The starting design is a 94-residue helical minibinder, modelled against a transmembrane protein from Pseudomonadota, or possibly one domain of it. All structures and binding outcomes here are computational predictions, and none comes from an assay.

Target sequence: MTDPRIGEVIAWWQDAVEEWFSQSPAFDAAVRRGFAPLHEAAMVGELAAWRDTPEGCLAMLILHDQYPRNAFRGTREMYRTDPQALSVARHAWRQGFIDRVPQDLRLFMLLPFAHSETLEDQNQSVALHRRDLPSGLHRARRHRDIIARFGRFPHRQPIFERALTPKEIRYLNTGGFQG

Starting design: SLTPAENAKLAAKPLRMIAKLIAQLIEDAGGNEAAREQLRLLAEDTAENAKKLTVEQAIDLMMDLDEAKKDSKGNGEIILRKIKDLRRIYFGKN

Predicted complex (target, then binder):
């Protein structure tokens, strides 16, 4: 590891494991304070060399895929760098980096595929979960089923001010995925 | 990469989340003592099984429980259905 910021991102994120899914405003604020400059650097390509190692890719994926979901919760900016995250995740997959990331952090190497609204990426998500993170396979299949059924994630549509179909409304009101 | 103490802490988190969700179901059952007793038994069995989770299972179960809470939008029938689904996935229970 040549850039010490890679390890700092990973350690900070790993130490916060209990908060990853809490939707806490206090945690969201802490994420913004800790990572806003690095997220900006990632967006403009300043961290491109981080792609050369498994841990560098992991840190980039935290910055592209996870940071916006905390920092910009409830806004369309949550998804703005998903294409960059997907690009890094595909690179990590081609380089054989995914199974070199510790098991408890491996999820973040796979989530960019599960966040895609294309069936091709969803199929890859399911295949990679089956291979490298089988404990999460049911969730990956759920994401794929949503895209196969609706062609998009229904829960995202109000954020983009798009109309929901009657089938999507029923889905969201009967226990469907809220994001 | 986690120590035994960190693993124990993570394994305990899903237990507390399940207990909180089931406690709400018990409160919502009101004076229906049969329903309340079945929910208490469900909570005890689920707690016993959650202690056996690996660290990766605990992380995934935390995601699933948070997701179940969000997806249910406070509907107790949906919460209970999702808890039963998760028991099947993680513990092989019906």
């Amino acid at each position: 590891m040549t850039d010490p910021r890679i390890g700092e991102v990973i350690a900070w994120w790993q130490d916060a494991v209990e908060e990853w899914f809490s939707q806490s405003p206090a945690f969201d604020a802490a994420v913004r304070r800790g990572f806003a400059p690095l997220h900006e650097a990632a967006m403009v390509g300043e961290l491109a060399a981080w792609r050369d190692t498994p841990e560098g890719c992991l840190a980039m994926l935290i910055l592209h895929d996870q940071y916006p979901r905390n920092a910009f919760r409830g806004t369309r900016e949550m998804y703005r760098t998903d294409p960059q995250a997907l690009s890094v995740a595909r690179h990590a997959w081609r380089q054989g980096f995914i199974d070199r990331v510790p098991q408890d952090l491996r999820l973040f190497m796979l989530l960019p595929f599960a966040h895609s609204e294309t069936l091709e990426d969803q199929n890859q998500s399911v295949a990679l979960h089956r291979r490298d993170l089988p404990s999460g396979l049911h969730r990956a299949r759920r994401h794929r089923d949503i895209i196969a059924r609706f062609g998009r994630f229904p829960h995202r549509q109000p954020i983009f001010e798009r109309a929901l179909t009657p089938k999507e409304i029923r889905y969201l009101n009967t226990g469907g995925f809220q994001g | 990469s986690l120590t035994p103490a960190e693993n124990a802490k993570l394994a305990a988190k899903p237990l507390r989340m399940i207990a909180k969700l089931i406690a709400q179901l018990i409160e919502d059952a009101g004076g229906n003592e049969a329903a309340r007793e079945q929910l208490r038994l469900l909570a005890e069995d689920t707690a016993e099984n959650a202690k056996k989770l690996t660290v990766e299972q605990a992380i995934d179960l935390m995601m699933d429980l948070d997701e179940a809470k969000k997806d249910s939008k406070g509907n107790g029938e949906i919460i209970l259905r999702k808890i039963k689904d998760l028991r099947r996935i993680y513990f092989g229970k019906n």

The binder's third helix runs across target Phe21, Arg139 and Arg142. Its first helix lies beside target Val17 and Glu18, and its fourth meets target His138 and the terminal loop around Gly175. Every replacement is made in the binder, on the running best, which at first is this design.

## Mutant 1

Does changing lysine 13 to isoleucine and glutamate 67 to tryptophan loosen the binder's hold? Yes, the predicted hold is far weaker.

Lys13 hydrogen-bonds to the backbone of target Glu18, and Glu67 forms a salt bridge with target Arg142. Both replacements remove a charge, but the mutant cannot be placed reliably, so the cause stays open.

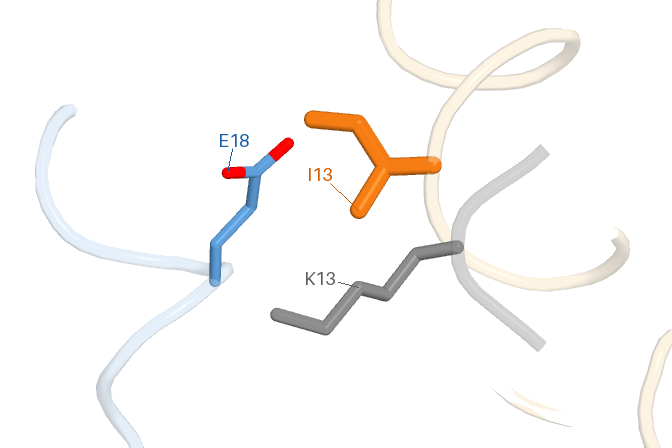
Lysine 13 to isoleucine, overlaid on the earlier pose near target Glu18, with the old side chain gray, the new orange and the target blue. The close-ups each come from a single predicted structure, whose polar contacts are dashed; the text goes by what most predictions agree on, which may be fewer bonds.

## Mutant 2

Suppose we change isoleucine 59 to valine, lysine 70 to leucine and isoleucine 78 to tyrosine. Is this a poorer binder? Yes, far poorer in the prediction.

Val59 loses target Val17, Leu70 gives up target Gln23 and Gly179, and Tyr78 leaves target Thr174. Binder Asp71 and Arg81 also lose contacts with the terminal loop, suggesting a wider loosening there.

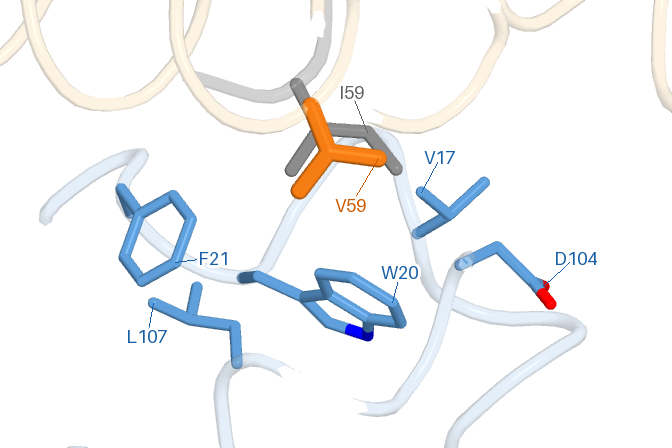
Isoleucine 59 to valine, near target Val17 and Trp20.

## Mutant 3

Which binds more strongly, the running best or a mutant taking lysine 13 to arginine and aspartate 60 to serine? The mutant is predicted to, and becomes the running best.

Arg13 forms a salt bridge with target Glu18 in place of a backbone hydrogen bond. Ser60 gives up a salt bridge to target Arg139 but hydrogen-bonds to it and to the backbone of Ser135. Either replacement could be responsible.

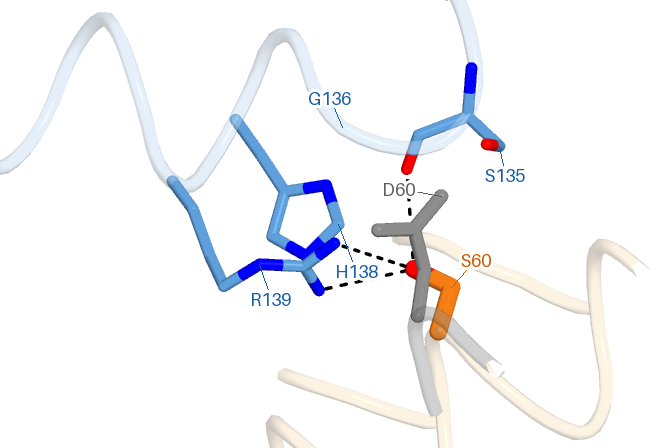
Aspartate 60 to serine, near target Ser135 and Arg139.

## Mutant 4

Is it beneficial to change serine 60 to aspartate, aspartate 71 to leucine and isoleucine 78 to valine? No, predicted binding suffers greatly.

Asp71 pairs with target Arg142 and lies along Gly176 to Gln178, whereas Leu71 touches only Gly175. The shorter Val78 has no stable contact. Restoring the salt bridge at position 60 apparently cannot compensate.

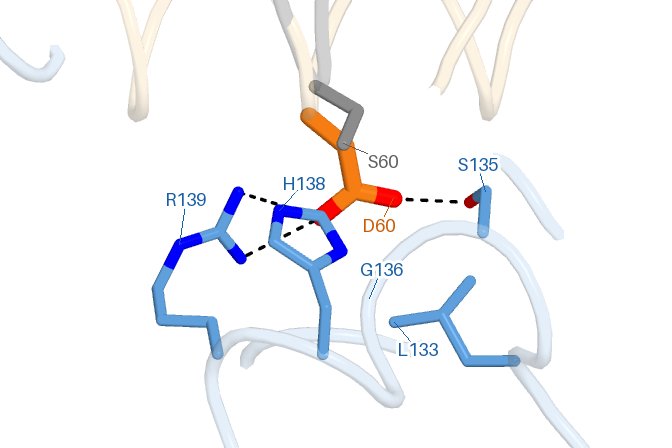
Serine 60 to aspartate, near target Ser135, His138 and Arg139.

## Mutant 5

Does changing lysine 70 to leucine and lysine 73 to arginine help or hurt? Neither: computed binding is about the same, and the running best stays.

Leu70 still rests against target Gln23 but loses lysine's hydrogen bonds. Arg73, in a binder loop, keeps a bond to target Asn173 and adds one to Gln178, possibly offsetting that loss.

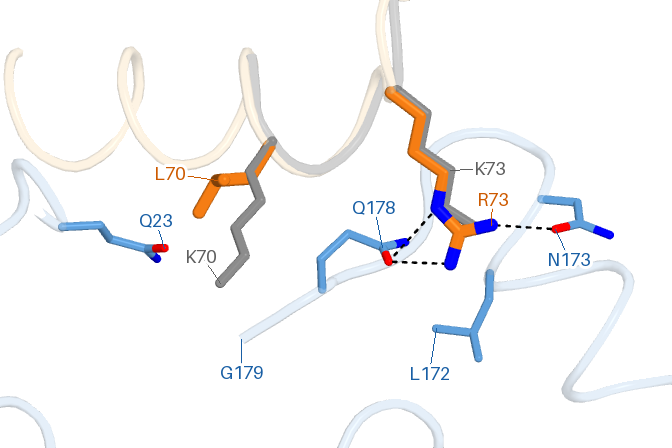
Lysine 70 to leucine and lysine 73 to arginine, near target Gln23, Asn173 and Gln178.

## Mutant 6

Is the hold reduced by changing isoleucine 59 to alanine, serine 60 to glutamine and isoleucine 89 to leucine? Yes, the modelled hold weakens.

Ala59 only grazes target Val17, and Gln60 loses serine's hydrogen bonds to target Ser135 and Arg139. Leu89 preserves the contact with target His138, making the other two likelier causes.

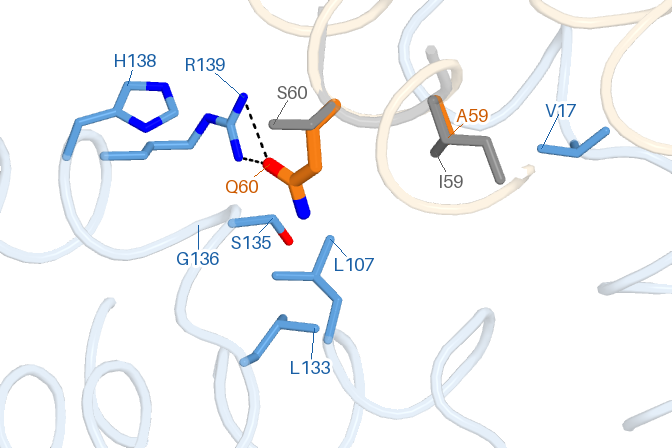
Serine 60 to glutamine and isoleucine 59 to alanine, near target Val17, Ser135 and Arg139.

## Mutant 7

Imagine changing lysine 9 to glutamate and serine 60 to methionine. Would binding be poorer? No, it is predicted to be about as good.

Glu9 brings a like charge near target Glu18. Met60 trades hydrogen bonds for packing that reaches target Leu107 and Leu133, so nonpolar contact may substitute for polar contact here. Neither replacement is kept.

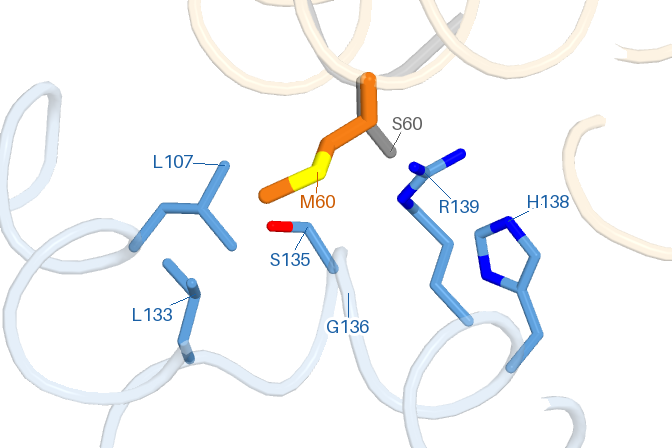
Serine 60 to methionine, near target Leu107, Leu133 and Ser135.

## Mutant 8

Rank isoleucine 59 to phenylalanine, lysine 70 to leucine and aspartate 71 to glutamine, together, against the running best. Which binds more strongly? The running best, by prediction.

Phe59 adds contact with target Asp104, but Leu70 loses its hydrogen bonds. Neutral Gln71 still bonds to the target's terminal loop yet cannot form the salt bridge with Arg142. The losses seem to outweigh the gains.

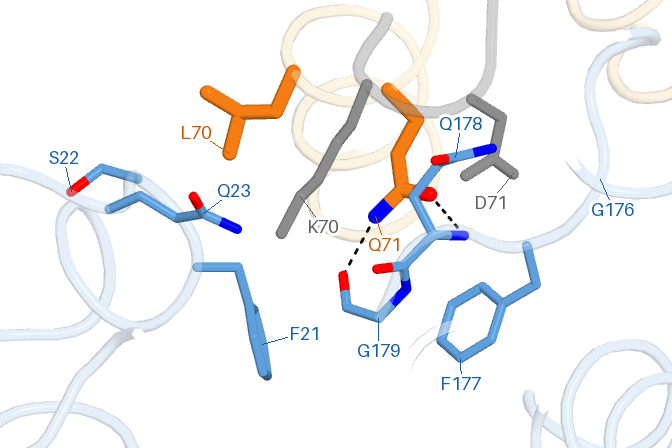
Aspartate 71 to glutamine and lysine 70 to leucine, near target Gln23, Phe177 and Gln178.

## Mutant 9

Does binding benefit from changing leucine 10 to isoleucine, serine 60 to aspartate and lysine 73 to glutamine? No, the computed effect is detrimental.

Ile10 keeps target Val17, Asp60 regains the salt bridge with target Arg139, and Gln73 bonds to the backbone of target Leu172 instead of Asn173. These contacts do not readily explain the decline.

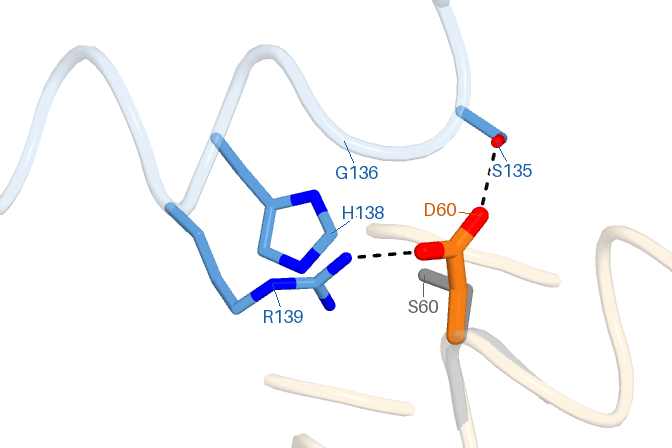
Serine 60 to aspartate, near target Ser135, Gly136 and Arg139.

## Mutant 10

Does changing methionine 63 to aspartate and lysine 70 to tyrosine help or hurt? It hurts predicted binding badly.

Met63 nestles among target Phe21, Leu107 and Arg139, while Lys70 reaches target Gln23 and the terminal loop. Burying a carboxylate beside nonpolar groups may be costly, but no dependable pose emerges to check this.

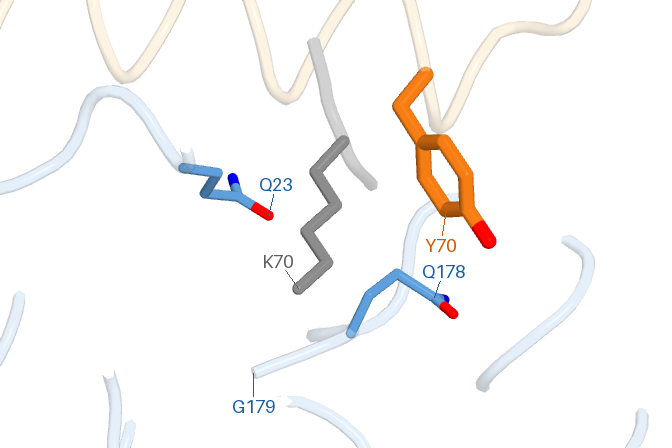
Lysine 70 to tyrosine, overlaid on the earlier pose near target Gln23, Gln178 and Gly179.

## Mutant 11

Do serine 60 to leucine and glutamate 67 to tryptophan weaken the hold? No, the expected hold is about the same.

Leu60 lies against target Ser135 and Gly136. Trp67 loses a salt bridge but spreads over target Arg139, Arg142, His143 and Phe177, perhaps an even trade. Neither is kept, though this tolerance casts suspicion on Ile13 in mutant 1.

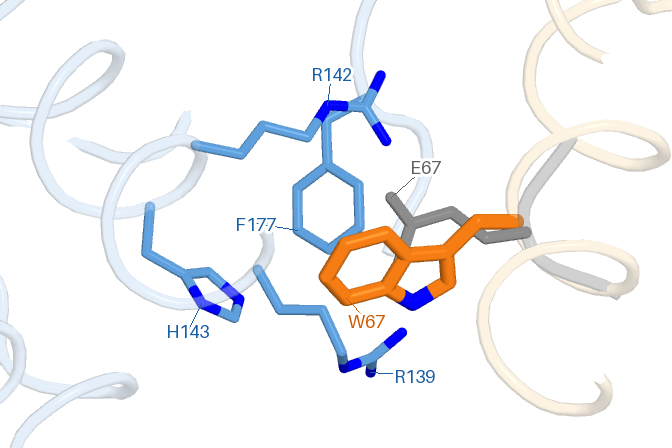
Glutamate 67 to tryptophan, near target Arg139, Arg142, His143 and Phe177.

## Mutant 12

Suppose we change isoleucine 59 to lysine, methionine 63 to glutamine and aspartate 66 to phenylalanine. Is the binder poorer? No, it is predicted to be better, and all three carry forward.

Lys59 keeps target Val17, adds Trp20 and bonds to the backbone of Asp104. Gln63 retains target Phe21 and hydrogen-bonds to Arg139. Phe66 offers target Phe21 an aromatic ring instead of a charge, and also touches Ser22. Each could contribute.

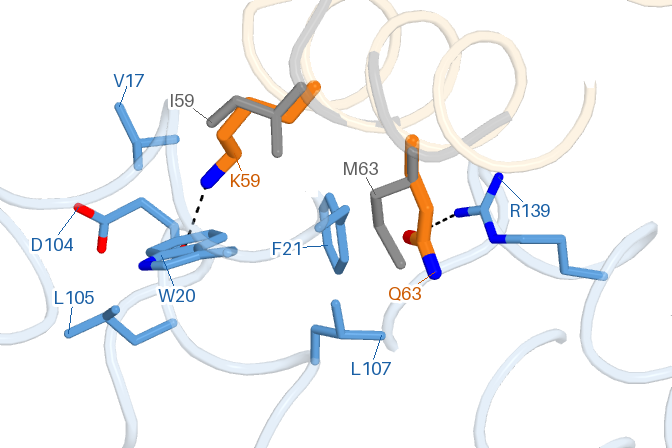
Isoleucine 59 to lysine and methionine 63 to glutamine, near target Trp20, Phe21, Asp104 and Arg139.

## Mutant 13

Which is stronger, the new running best or a mutant taking phenylalanine 66 to isoleucine and aspartate 71 to threonine? The running best, by a wide predicted margin.

Ile66 keeps target Phe21 but loses Ser22. Thr71 loses target Gly176 and the backbone bond to Gln178. Both side chains branch close to the backbone, which may also destabilize the third helix.

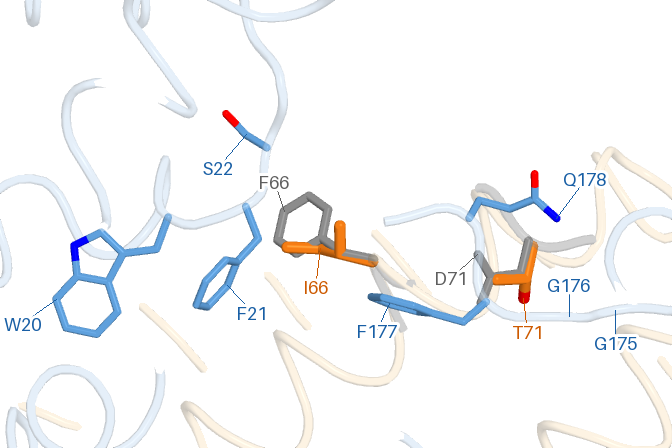
Aspartate 71 to threonine and phenylalanine 66 to isoleucine, near target Phe21, Ser22 and Gln178.

## Mutant 14

Is there any benefit in changing lysine 59 to isoleucine, serine 60 to glutamine and glutamine 63 to methionine? No, modelled binding hardly moves, and the running best stays.

All three lose hydrogen bonds but still pack: Ile59 against target Trp20, Gln60 against Ser135 and Met63 against Phe21. Since two of mutant 12's replacements are undone, Phe66 may matter most, although Gln60 clouds the comparison.

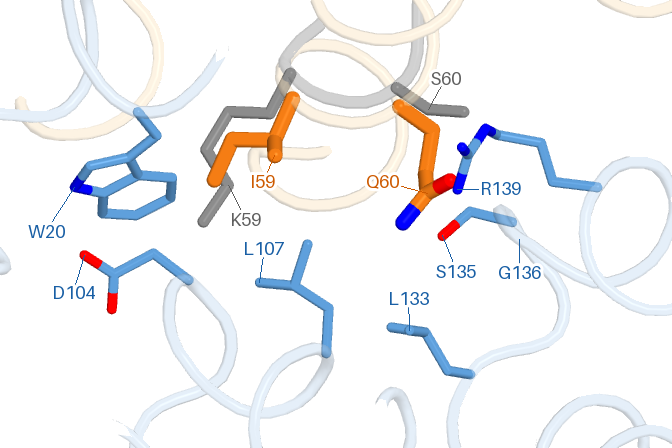
Serine 60 to glutamine and lysine 59 to isoleucine, near target Trp20, Asp104 and Ser135.

## Mutant 15

Do glutamate 56 to tyrosine and lysine 70 to serine help or hurt? Neither, according to the prediction, and they are not kept.

Tyr56 packs against target Gln103 and Asp104 without glutamate's hydrogen bond, and Ser70 scarcely reaches the target. A new salt bridge from binder Lys59 to target Asp104 may compensate.

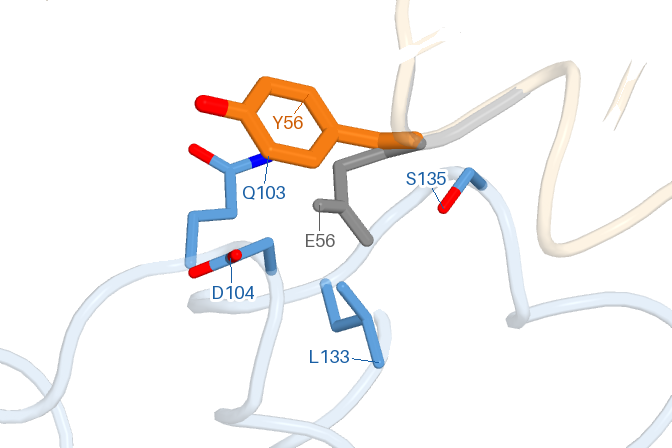
Glutamate 56 to tyrosine, near target Gln103 and Asp104.

## Mutant 16

Does the hold suffer when we change glutamate 56 to leucine, glutamate 67 to tryptophan and isoleucine 78 to tyrosine? Yes, the predicted hold drops sharply.

The original residues meet target Gln103, Arg142 and Gly175, respectively, but the mutant's placement is too uncertain to read. Tyr78 also appears in mutant 2, hinting that its bulk suits the terminal loop poorly.

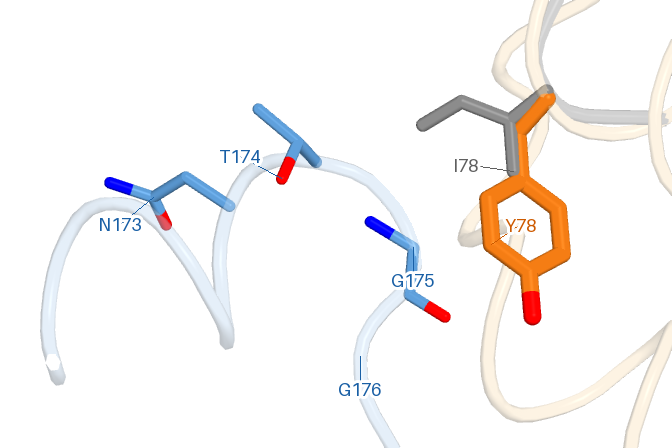
Isoleucine 78 to tyrosine, overlaid on the earlier pose near target Thr174 and Gly175.

## Mutant 17

Imagine changing arginine 13 to asparagine, methionine 62 to lysine and lysine 70 to threonine. Would this bind more poorly? Yes, it is computed to bind far more poorly.

Asn13 loses the salt bridges to target Asp15 and Glu18. Lys62 abandons methionine's packing against target Val17 and Phe21, and Thr70 retains only target Gln178. Both charge pairing and nonpolar contact probably matter.

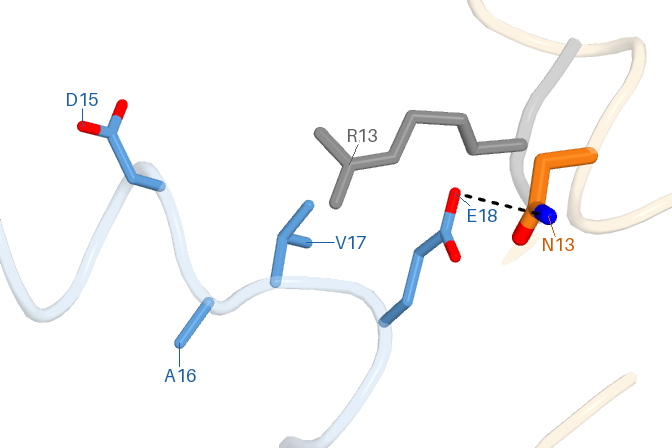
Arginine 13 to asparagine, near target Asp15 and Glu18.

## What the target wants

Mutant 12 is the best overall, with a confidently modelled interface and far better predicted binding than the start. It carries Arg13, Lys59, Ser60, Gln63 and Phe66.

Final design: SLTPAENAKLAARPLRMIAKLIAQLIEDAGGNEAAREQLRLLAEDTAENAKKLTVEQAKSLMQDLFEAKKDSKGNGEIILRKIKDLRRIYFGKN

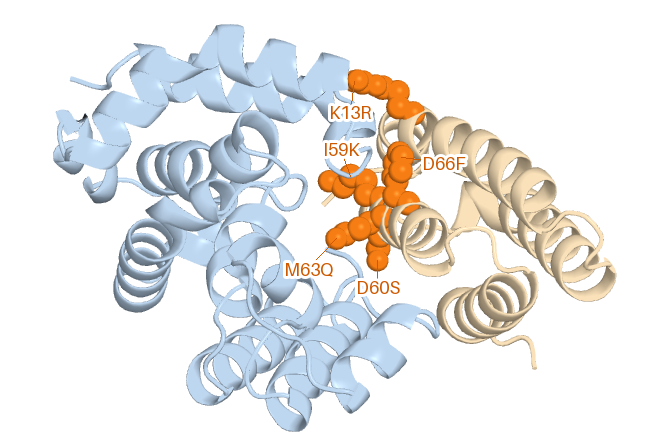
The final complex, with the target pale blue, the binder pale orange and side chains that differ from the start as orange spheres.

Because replacements always come in groups, individual preferences are inferences. The predictions favor arginine at binder position 13, facing target Asp15 and Glu18, and methionine at 62 and phenylalanine at 66 around target Phe21. Lysine or isoleucine suits 59, and uncharged glutamine or methionine suits 63. Serine fits 60, with larger neutral residues sometimes tolerated. Along the target's terminal loop, the predictions favor keeping binder Asp71 and Ile78, since every mutant altering either fares worse.

Binder positions 56, 67 and 70 can be more forgiving. The predictions argue against losing the positive charge at 13, shrinking 59, placing aspartate at 60 or 63, or putting lysine at 62.